The target is D,D-heptose 1,7-bisphosphate phosphatase from a Vulcanimicrobiota bacterium.

Target sequence: MSETARGKPAAFLDRDGTLMEDSGFVGDPRRVRVLDGVAPALIALADAGFARIVVTNQSGVARGFFGEPDVVIVNHALKDELAVRGAAVDAFYYCTHLQGCECRKPLPGLVLRAVAEHALDLRRSVMFGDRGGDIALAHNLGIPGILVNELPGYDGPPPLHRARSLREGVAFFLESVHA

Starting minibinder sequence: QFKSNLSEEELKEILEYYLYSDDDGYREMANAFLKEGMSLDDIIEFVEKYAENVEEKFKPVIDEMIEFLKEKKKQ

Predicted complex (target, then binder):
């Protein structure tokens, strides 16, 4: 069947402001706070057959606020907090740069690396994030982007949908695929 | 003091959302404030006032934001 010849679709997920509170350049694992509704959203994505891939800009490293090992430690803390709630993500990809790279969102490098490493089907994939850079990344890749925030001032490209929470955004997307 | 459709607390909430995010959202912040009736001069002044009480490690990030706003003003 053609489905078995293609890789798994992915939900690409921003970390800060989408999965956990964005309390500002989080380099301390004790500051990790999973947002309400994230766990059931991640479970629904897994049940629908999506890989759940975190793609995150972490310029705190380039800025000297923390080191790359701190990014890894915070990602592990998030993974642990999700596990307590019965949820998981499948991989973390992060950019430590401010500029001069191919990976800082909205540049596609983190997604393209994940696609190659996990044999993902980008054409059936989706991006969830709380900022214009996440939606611009989706547009650059030719996939739908779902904006997860309610604050004014959004000035990115048009998302497929604007949701109040990841849970709402995931529910919208999964209904649109299976309608 | 600042001409705006929003309260000072609402303006602070918007600023903090963009300041403490790792995505260069300064354009989005500026557009939000402009749509609420602030001039670029008012926005710069508001950000500078906010900076007086911010944690030292974030002051360089605020300086980047102010430089962006000043460059936008030159256009």
């Amino acid at each position: 069947m053609s489905e078995t010849a293609r890789g798994k679709p992915a939900a690409f997920l921003d970390r800060d402001g989408t999965l956990m509170e964005d309390s500002g350049f989080v380099g301390d694992p004790r500051r990790v706070r999973v947002l309400d509704g994230v766990a059931p959203a991640l479970i629904a994505l897994a049940d629908a057959g999506f890989a759940r891939i975190v793609v995150t800009n972490q310029s705190g490293v380039a800025r000297g606020f923390f080191g790359e090992p701190d990014v890894v430690i915070v990602n592990h803390a998030l993974k642990d907090e999700l596990a307590v709630r019965g949820a998981a993500v499948d991989a973390f990809y992060y950019c430590t740069h401010l500029q001069g790279c191919e990976c800082r969102k909205p540049l596609p490098g983190l997604v393209l690396r994940a696609v190659a490493e996990h044999a993902l089907d980008l054409r059936r994939s989706v991006m969830f994030g709380d900022r214009g850079g996440d939606i611009a990344l989706a547009h650059n890749l030719g996939i739908p982007g779902i904006l997860v925030n309610e604050l004014p001032g959004y000035d990115g490209p048009p998302p497929l949908h604007r949701a109040r929470s990841l849970r709402e955004g995931v529910a919208f997307f999964l209904e649109s695929v299976h309608a | 003091q600042f001409k705006s459709n929003l309260s000072e607390e609402e303006l602070k909430e918007i600023l903090e959302y963009y300041l403490y995010s790792d995505d260069d959202g300064y354009r989005e912040m500026a557009n939000a404030f402009l749509k609420e009736g602030m001039s670029l001069d008012d926005i710069i002044e508001f950000v500078e006032k906010y900076a007086e009480n911010v944690e030292e490690k974030f002051k360089p990030v605020i300086d980047e934001m102010i430089e962006f706003l000043k460059e936008k003003k030159k256009q």

Every structure here is computed, and each binding outcome is a prediction drawn from those structures rather than a measurement.

## Design 1

True or false: Y17->H + V61->Y would boost the binder's affinity for the target?

Prediction: False; affinity stays about level. In the binder's first helix, H17 keeps a backbone hydrogen bond to target R131 but gives up the tyrosine's bonds to D130, R131 and N149. In the fourth helix, Y61 meets target F25 and R63 but loses F65. New contacts from binder Y20 and D22 may compensate. The starting design remains the baseline.

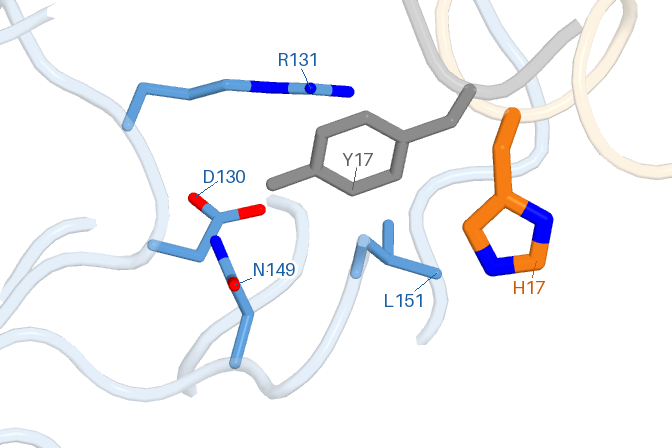
Y17->H beside target D130, R131, N149 and L151, with the old side chain gray, the new one orange and target residues blue. The close-ups each come from a single predicted structure, whose polar contacts are dashed; a bond that most other predictions lack is treated as absent in the text.

## Design 2

Is the Y20->L variant expected to keep, gain or lose binding?

Prediction: Likely to keep it. Either side chain rests against target G24, so this binder loop position seems not to need a ring. The baseline is unchanged.

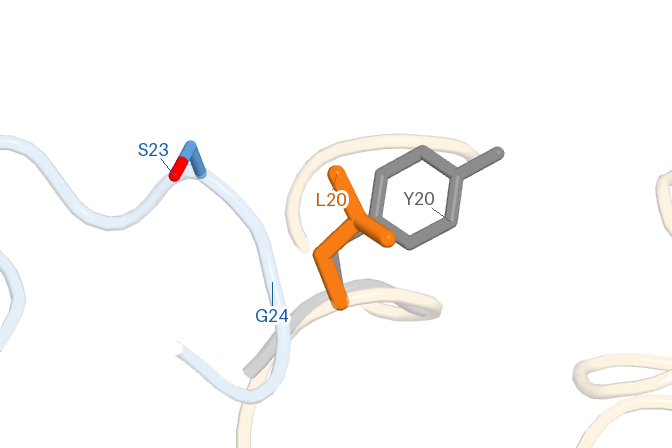
Y20->L near target S23 and G24.

## Design 3

Any binding benefit from D22->Y?

Prediction: None; it is a liability. Binder D22 nestles against target F25, N57, Q58 and S59, hydrogen-bonds to S59 and forms a salt bridge with R104. Tyrosine is probably too bulky for this polar pocket, though the variant cannot be placed reliably.

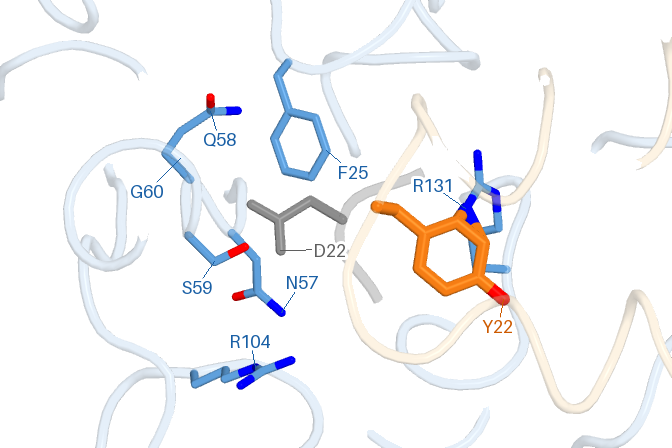
D22->Y with target F25, N57, Q58, S59 and R104.

## Design 4

Does S21->H + D22->N + D23->E + R27->Y favour or disfavour binding?

Prediction: It strongly disfavours binding. The original loop residues engage target R131, S59 and R104, while binder R27 pairs with target D155. The variant has no dependable bound model, and no single substitution can be blamed.

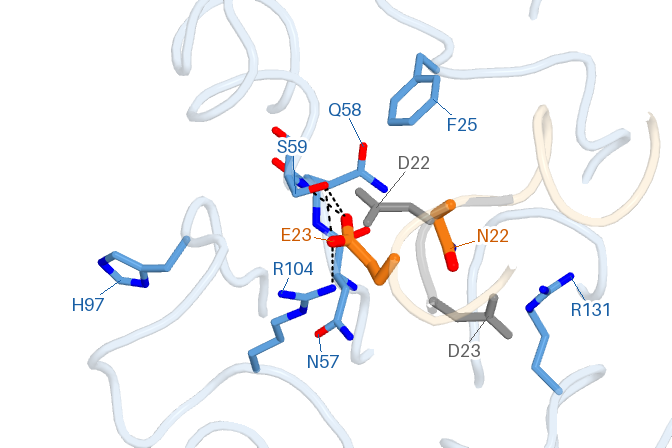
D23->E and D22->N with target N57, S59, R104 and R131.

## Design 5

True or false: F58->P + E64->L would raise affinity?

Prediction: False; affinity goes down. In the baseline, binder F58 lies against target F25 and E64 pairs with target R63. Leucine cannot form that salt bridge, and proline may distort the fourth helix. Either could matter, as the variant's placement is uncertain.

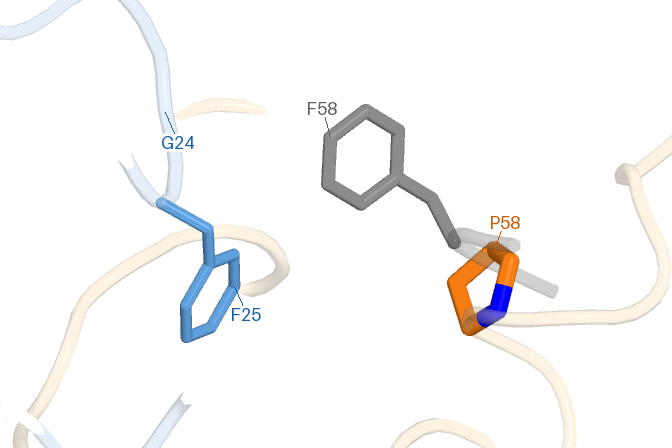
F58->P near target G24 and F25.

## Design 6

Should K35->V keep, gain or lose binding?

Prediction: Likely to keep it. Neither residue at this position in the binder's second helix makes lasting contact with the target. Contacts shift elsewhere with little net effect, and the baseline stands.

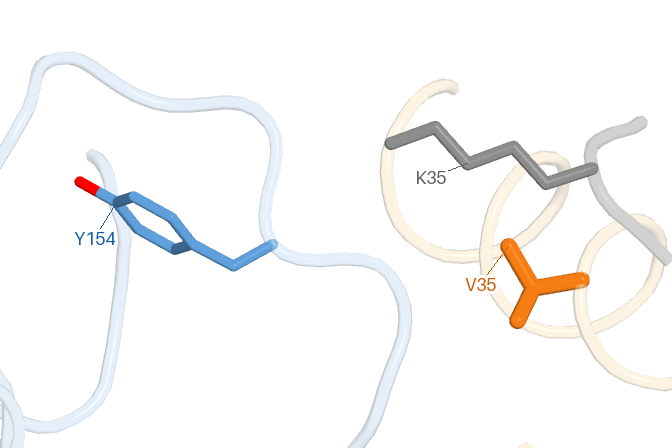
K35->V shown with target Y154.

## Design 7

Does D22->F offer any binding benefit?

Prediction: None; it is a severe liability, and no reliable bound arrangement emerges. Phenylalanine cannot reproduce the aspartate's bonds to target S59 and R104, and like tyrosine it probably crowds the pocket.

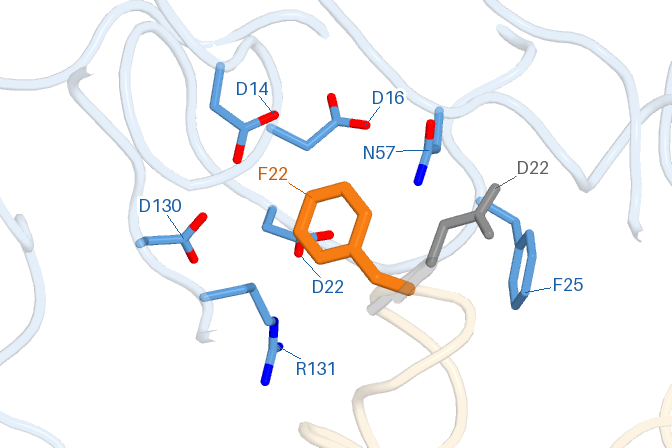
D22->F among target D14, D16, F25, N57, D130 and R131.

## Design 8

Is binding favoured or disfavoured by D22->N?

Prediction: It is strongly favoured. Binder N22 gives up the salt bridge but stays against target F25, N57 and Q58. It hydrogen-bonds to the backbone of target S59 and G60, while its own backbone bonds to S59 and R104. The amide probably suits the pocket because it keeps aspartate's size, can donate hydrogen bonds and brings no negative charge near target D16. Design 4 included this substitution, so its companions evidently masked the benefit. This becomes the baseline.

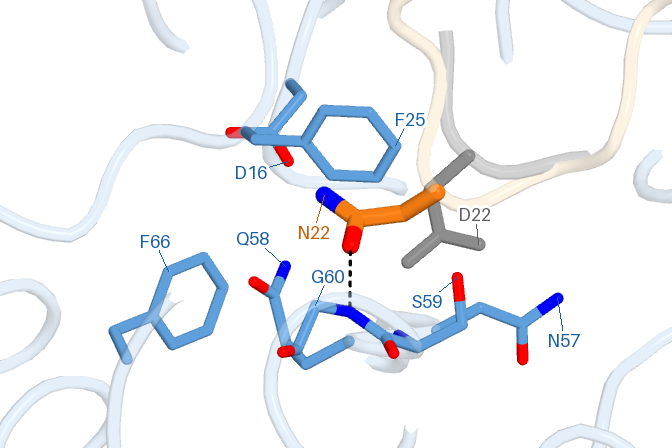
D22->N with target D16, F25, N57, Q58, S59 and G60.

## Design 9

True or false: G25->A + E64->D would strengthen binding?

Prediction: False; affinity falls. Binder position 25 only grazes target R131 either way, and D64 keeps the salt bridge to target R63. Binder F58 loses target F25, but the contacts do not clearly explain the decline. Design 8 remains the baseline.

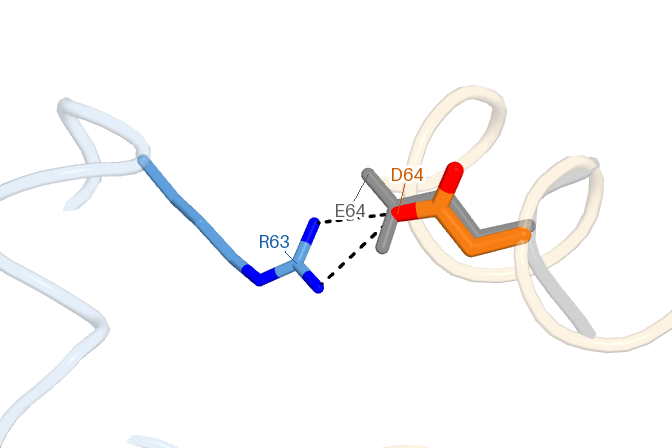
E64->D beside target R63.

## Design 10

Would you expect F2->Y + V61->L to keep, gain or lose binding?

Prediction: Likely to gain binding. Binder V61 touches target R63 and F65 in the baseline, and the longer leucine also reaches F25. Binder E28 gains a salt bridge to target R131. Position 2 makes no persistent contact, so leucine is the plausible contributor, though it is not tested alone. Both substitutions join the baseline.

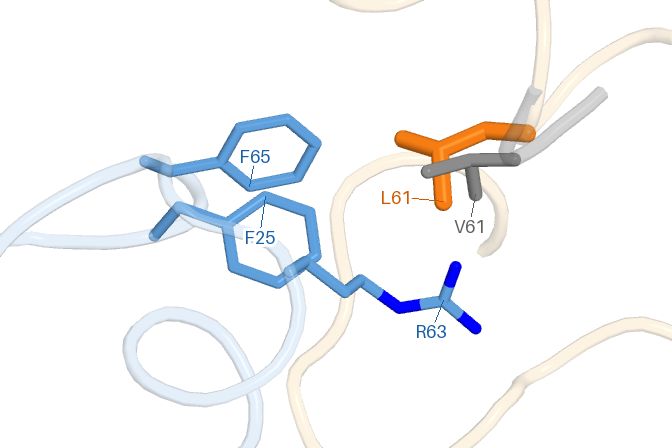
V61->L against target F25, R63 and F65.

## Design 11

Any benefit to binding from Y17->I + R27->A + K35->D + N53->T?

Prediction: Yes, a benefit. Binder I17 keeps contact with target L151 but loses target D22 and the hydrogen bond to D130. Binder A27 still touches target D155, without the salt bridge, and positions 35 and 53 stay off the interface. New packing of binder Y18 on target L151 and binder E28 on target D155 may help, but credit cannot be divided. All four substitutions carry forward.

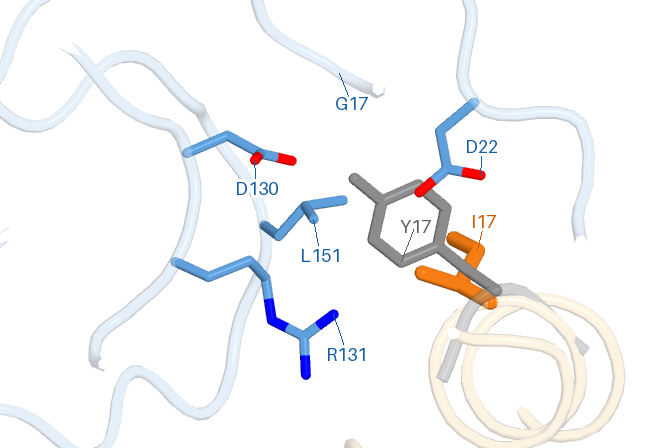
Y17->I near target D22, D130, R131 and L151.

## Design 12

Does N22->F + A32->I work for or against binding?

Prediction: Heavily against. Binder F22 lies outside the asparagine's pocket, against target D22, R131 and L151, while binder D23 takes up S59 and R104. Binder I32 adds target G153 to its P152 contact, but the first helix loses contacts. Given design 7, phenylalanine is the likelier cause.

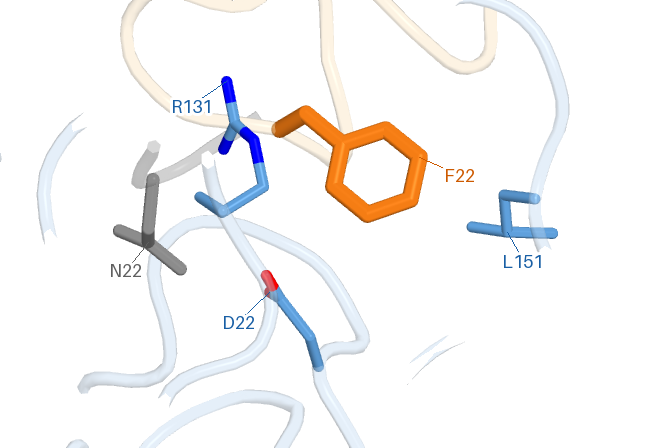
N22->F with target D22, R131 and L151, the old binder overlaid on the new pose.

## Design 13

True or false: N22->R would improve affinity?

Prediction: False; affinity drops sharply. Binder R22 forms a salt bridge with target D130 but sits close to the like-charged R131 and abandons the bonds to S59 and G60. Arginine appears too long for the pocket, and its new salt bridge seems a poor trade.

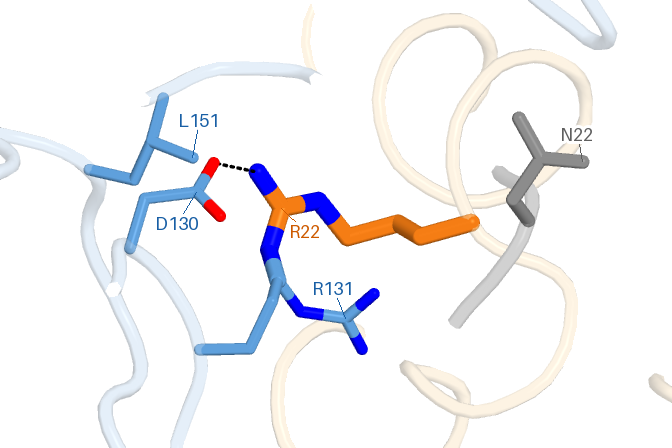
N22->R with target D130, R131 and L151, the old binder overlaid on the new pose.

## Design 14

Is Y18->N + L61->V likely to keep, gain or lose binding?

Prediction: Likely to keep it. Binder N18 hydrogen-bonds to target R131, replacing the tyrosine's packing on R131 and L151 and its bond to the P152 backbone. Binder V61 loses target F25. New hydrogen bonds from binder I17 and N22 may offset this, and leucine at 61 looks dispensable here. Design 11 remains the baseline.

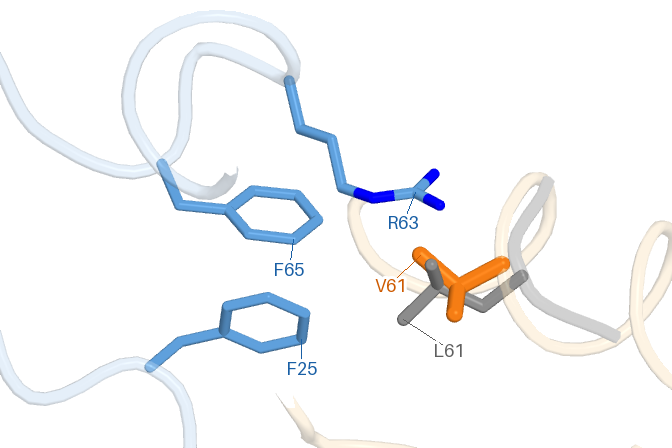
L61->V beside target F25, R63 and F65.

## Design 15

Is there a binding benefit from I14->V + N22->L + E28->T + N31->Q?

Prediction: None; the set is a major liability and yields no trustworthy complex. Binder I14, E28 and N31 originally engage target P152, R131 and G153, respectively. Leucine cannot make the side-chain hydrogen bonds of N22, which makes it a suspect, though not an isolated one.

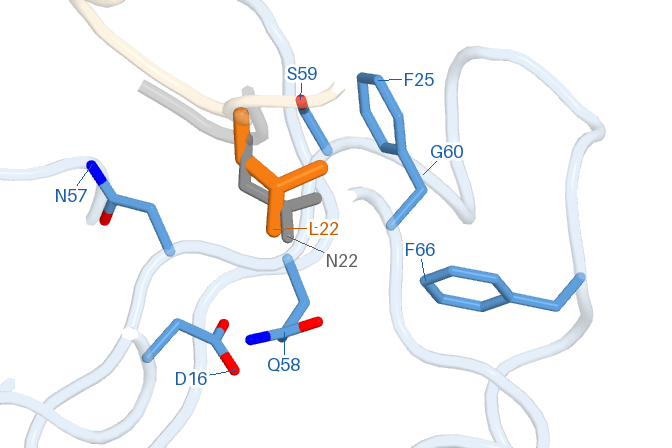
N22->L with target F25, N57, Q58, S59 and G60.

## Design 16

Does I14->T + D23->T + N31->A + A32->S favour or disfavour binding?

Prediction: It greatly disfavours binding. Binder I14 and A32, both against target P152, turn polar, and A31 cannot keep the asparagine's bond to the G153 backbone. Replacing binder D23 removes a like charge near target D14 but risks its bond to N57. With the pose uncertain, the cause is unresolved.

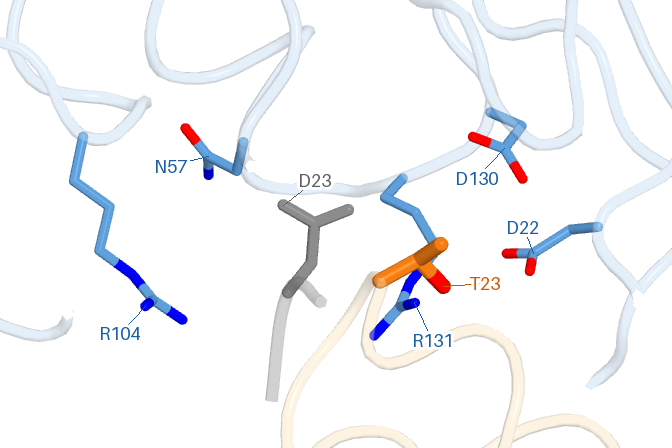
D23->T with target N57, R104, D130 and R131, the variant overlaid on the earlier design's pose.

## Design 17

True or false: E28->S would increase affinity?

Prediction: False; affinity stays about level. Binder S28 loses the salt bridge to target R131 and only brushes P152 through D155. Binder I17 and N22 gain hydrogen bonds to target R131 and Q58, which may compensate. The baseline stands.

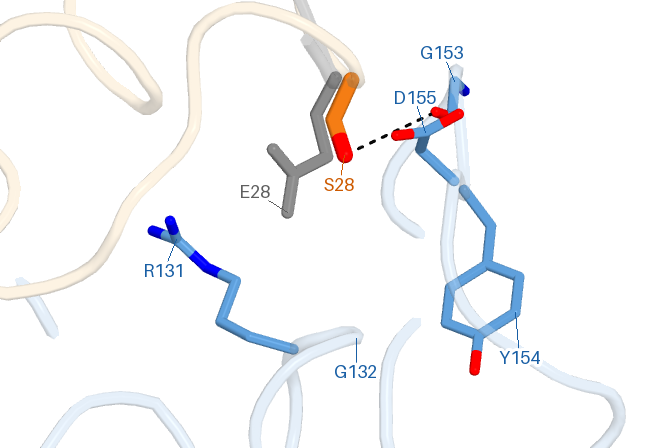
E28->S with target R131, G132, G153, Y154 and D155.

## What the predictions favour

Design 11 is the best overall, predicted to bind far better than the start, with a confidently modelled interface. It carries F2->Y + Y17->I + D22->N + R27->A + K35->D + N53->T + V61->L.

Final sequence: QYKSNLSEEELKEILEIYLYSNDDGYAEMANAFLDEGMSLDDIIEFVEKYAETVEEKFKPLIDEMIEFLKEKKKQ

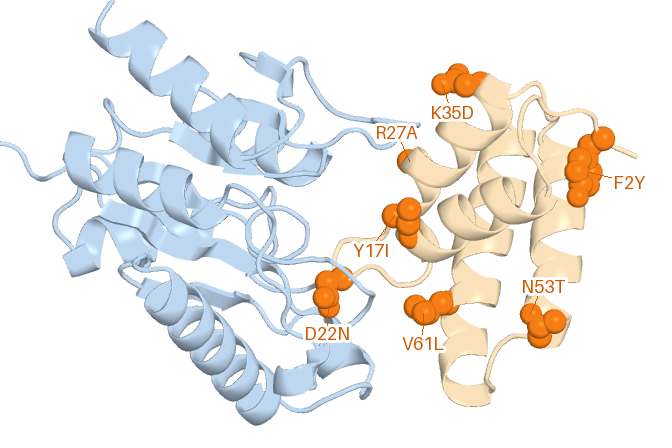
The final complex, with the target pale blue, the binder pale orange and side chains that differ from the start as orange spheres.

Above all, the predictions favour a small, neutral amide at binder position 22, hydrogen-bonded to the target backbone at S59 and G60. Aspartate does less well, and aromatic residues or arginine do poorly.

Around this anchor, the favoured design sets nonpolar binder I14, I17, Y18 and A32 against target L151 and P152, with binder N31 bonded to the G153 backbone. Binder Y20, F58 and L61 cover target F25 and F65, while acidic binder D24 and E64 pair with target R63, and D24 also with R104. Support for these positions comes from modelled contacts and combined substitutions, so it is less direct.

Binder positions 20, 28 and 35 each tolerate the single substitution tried, and not every salt bridge is needed. The predictions argue against bulk at 22 and, more tentatively, against reworking loop 21–23 all at once, making the P152 contacts polar or putting proline in the fourth helix.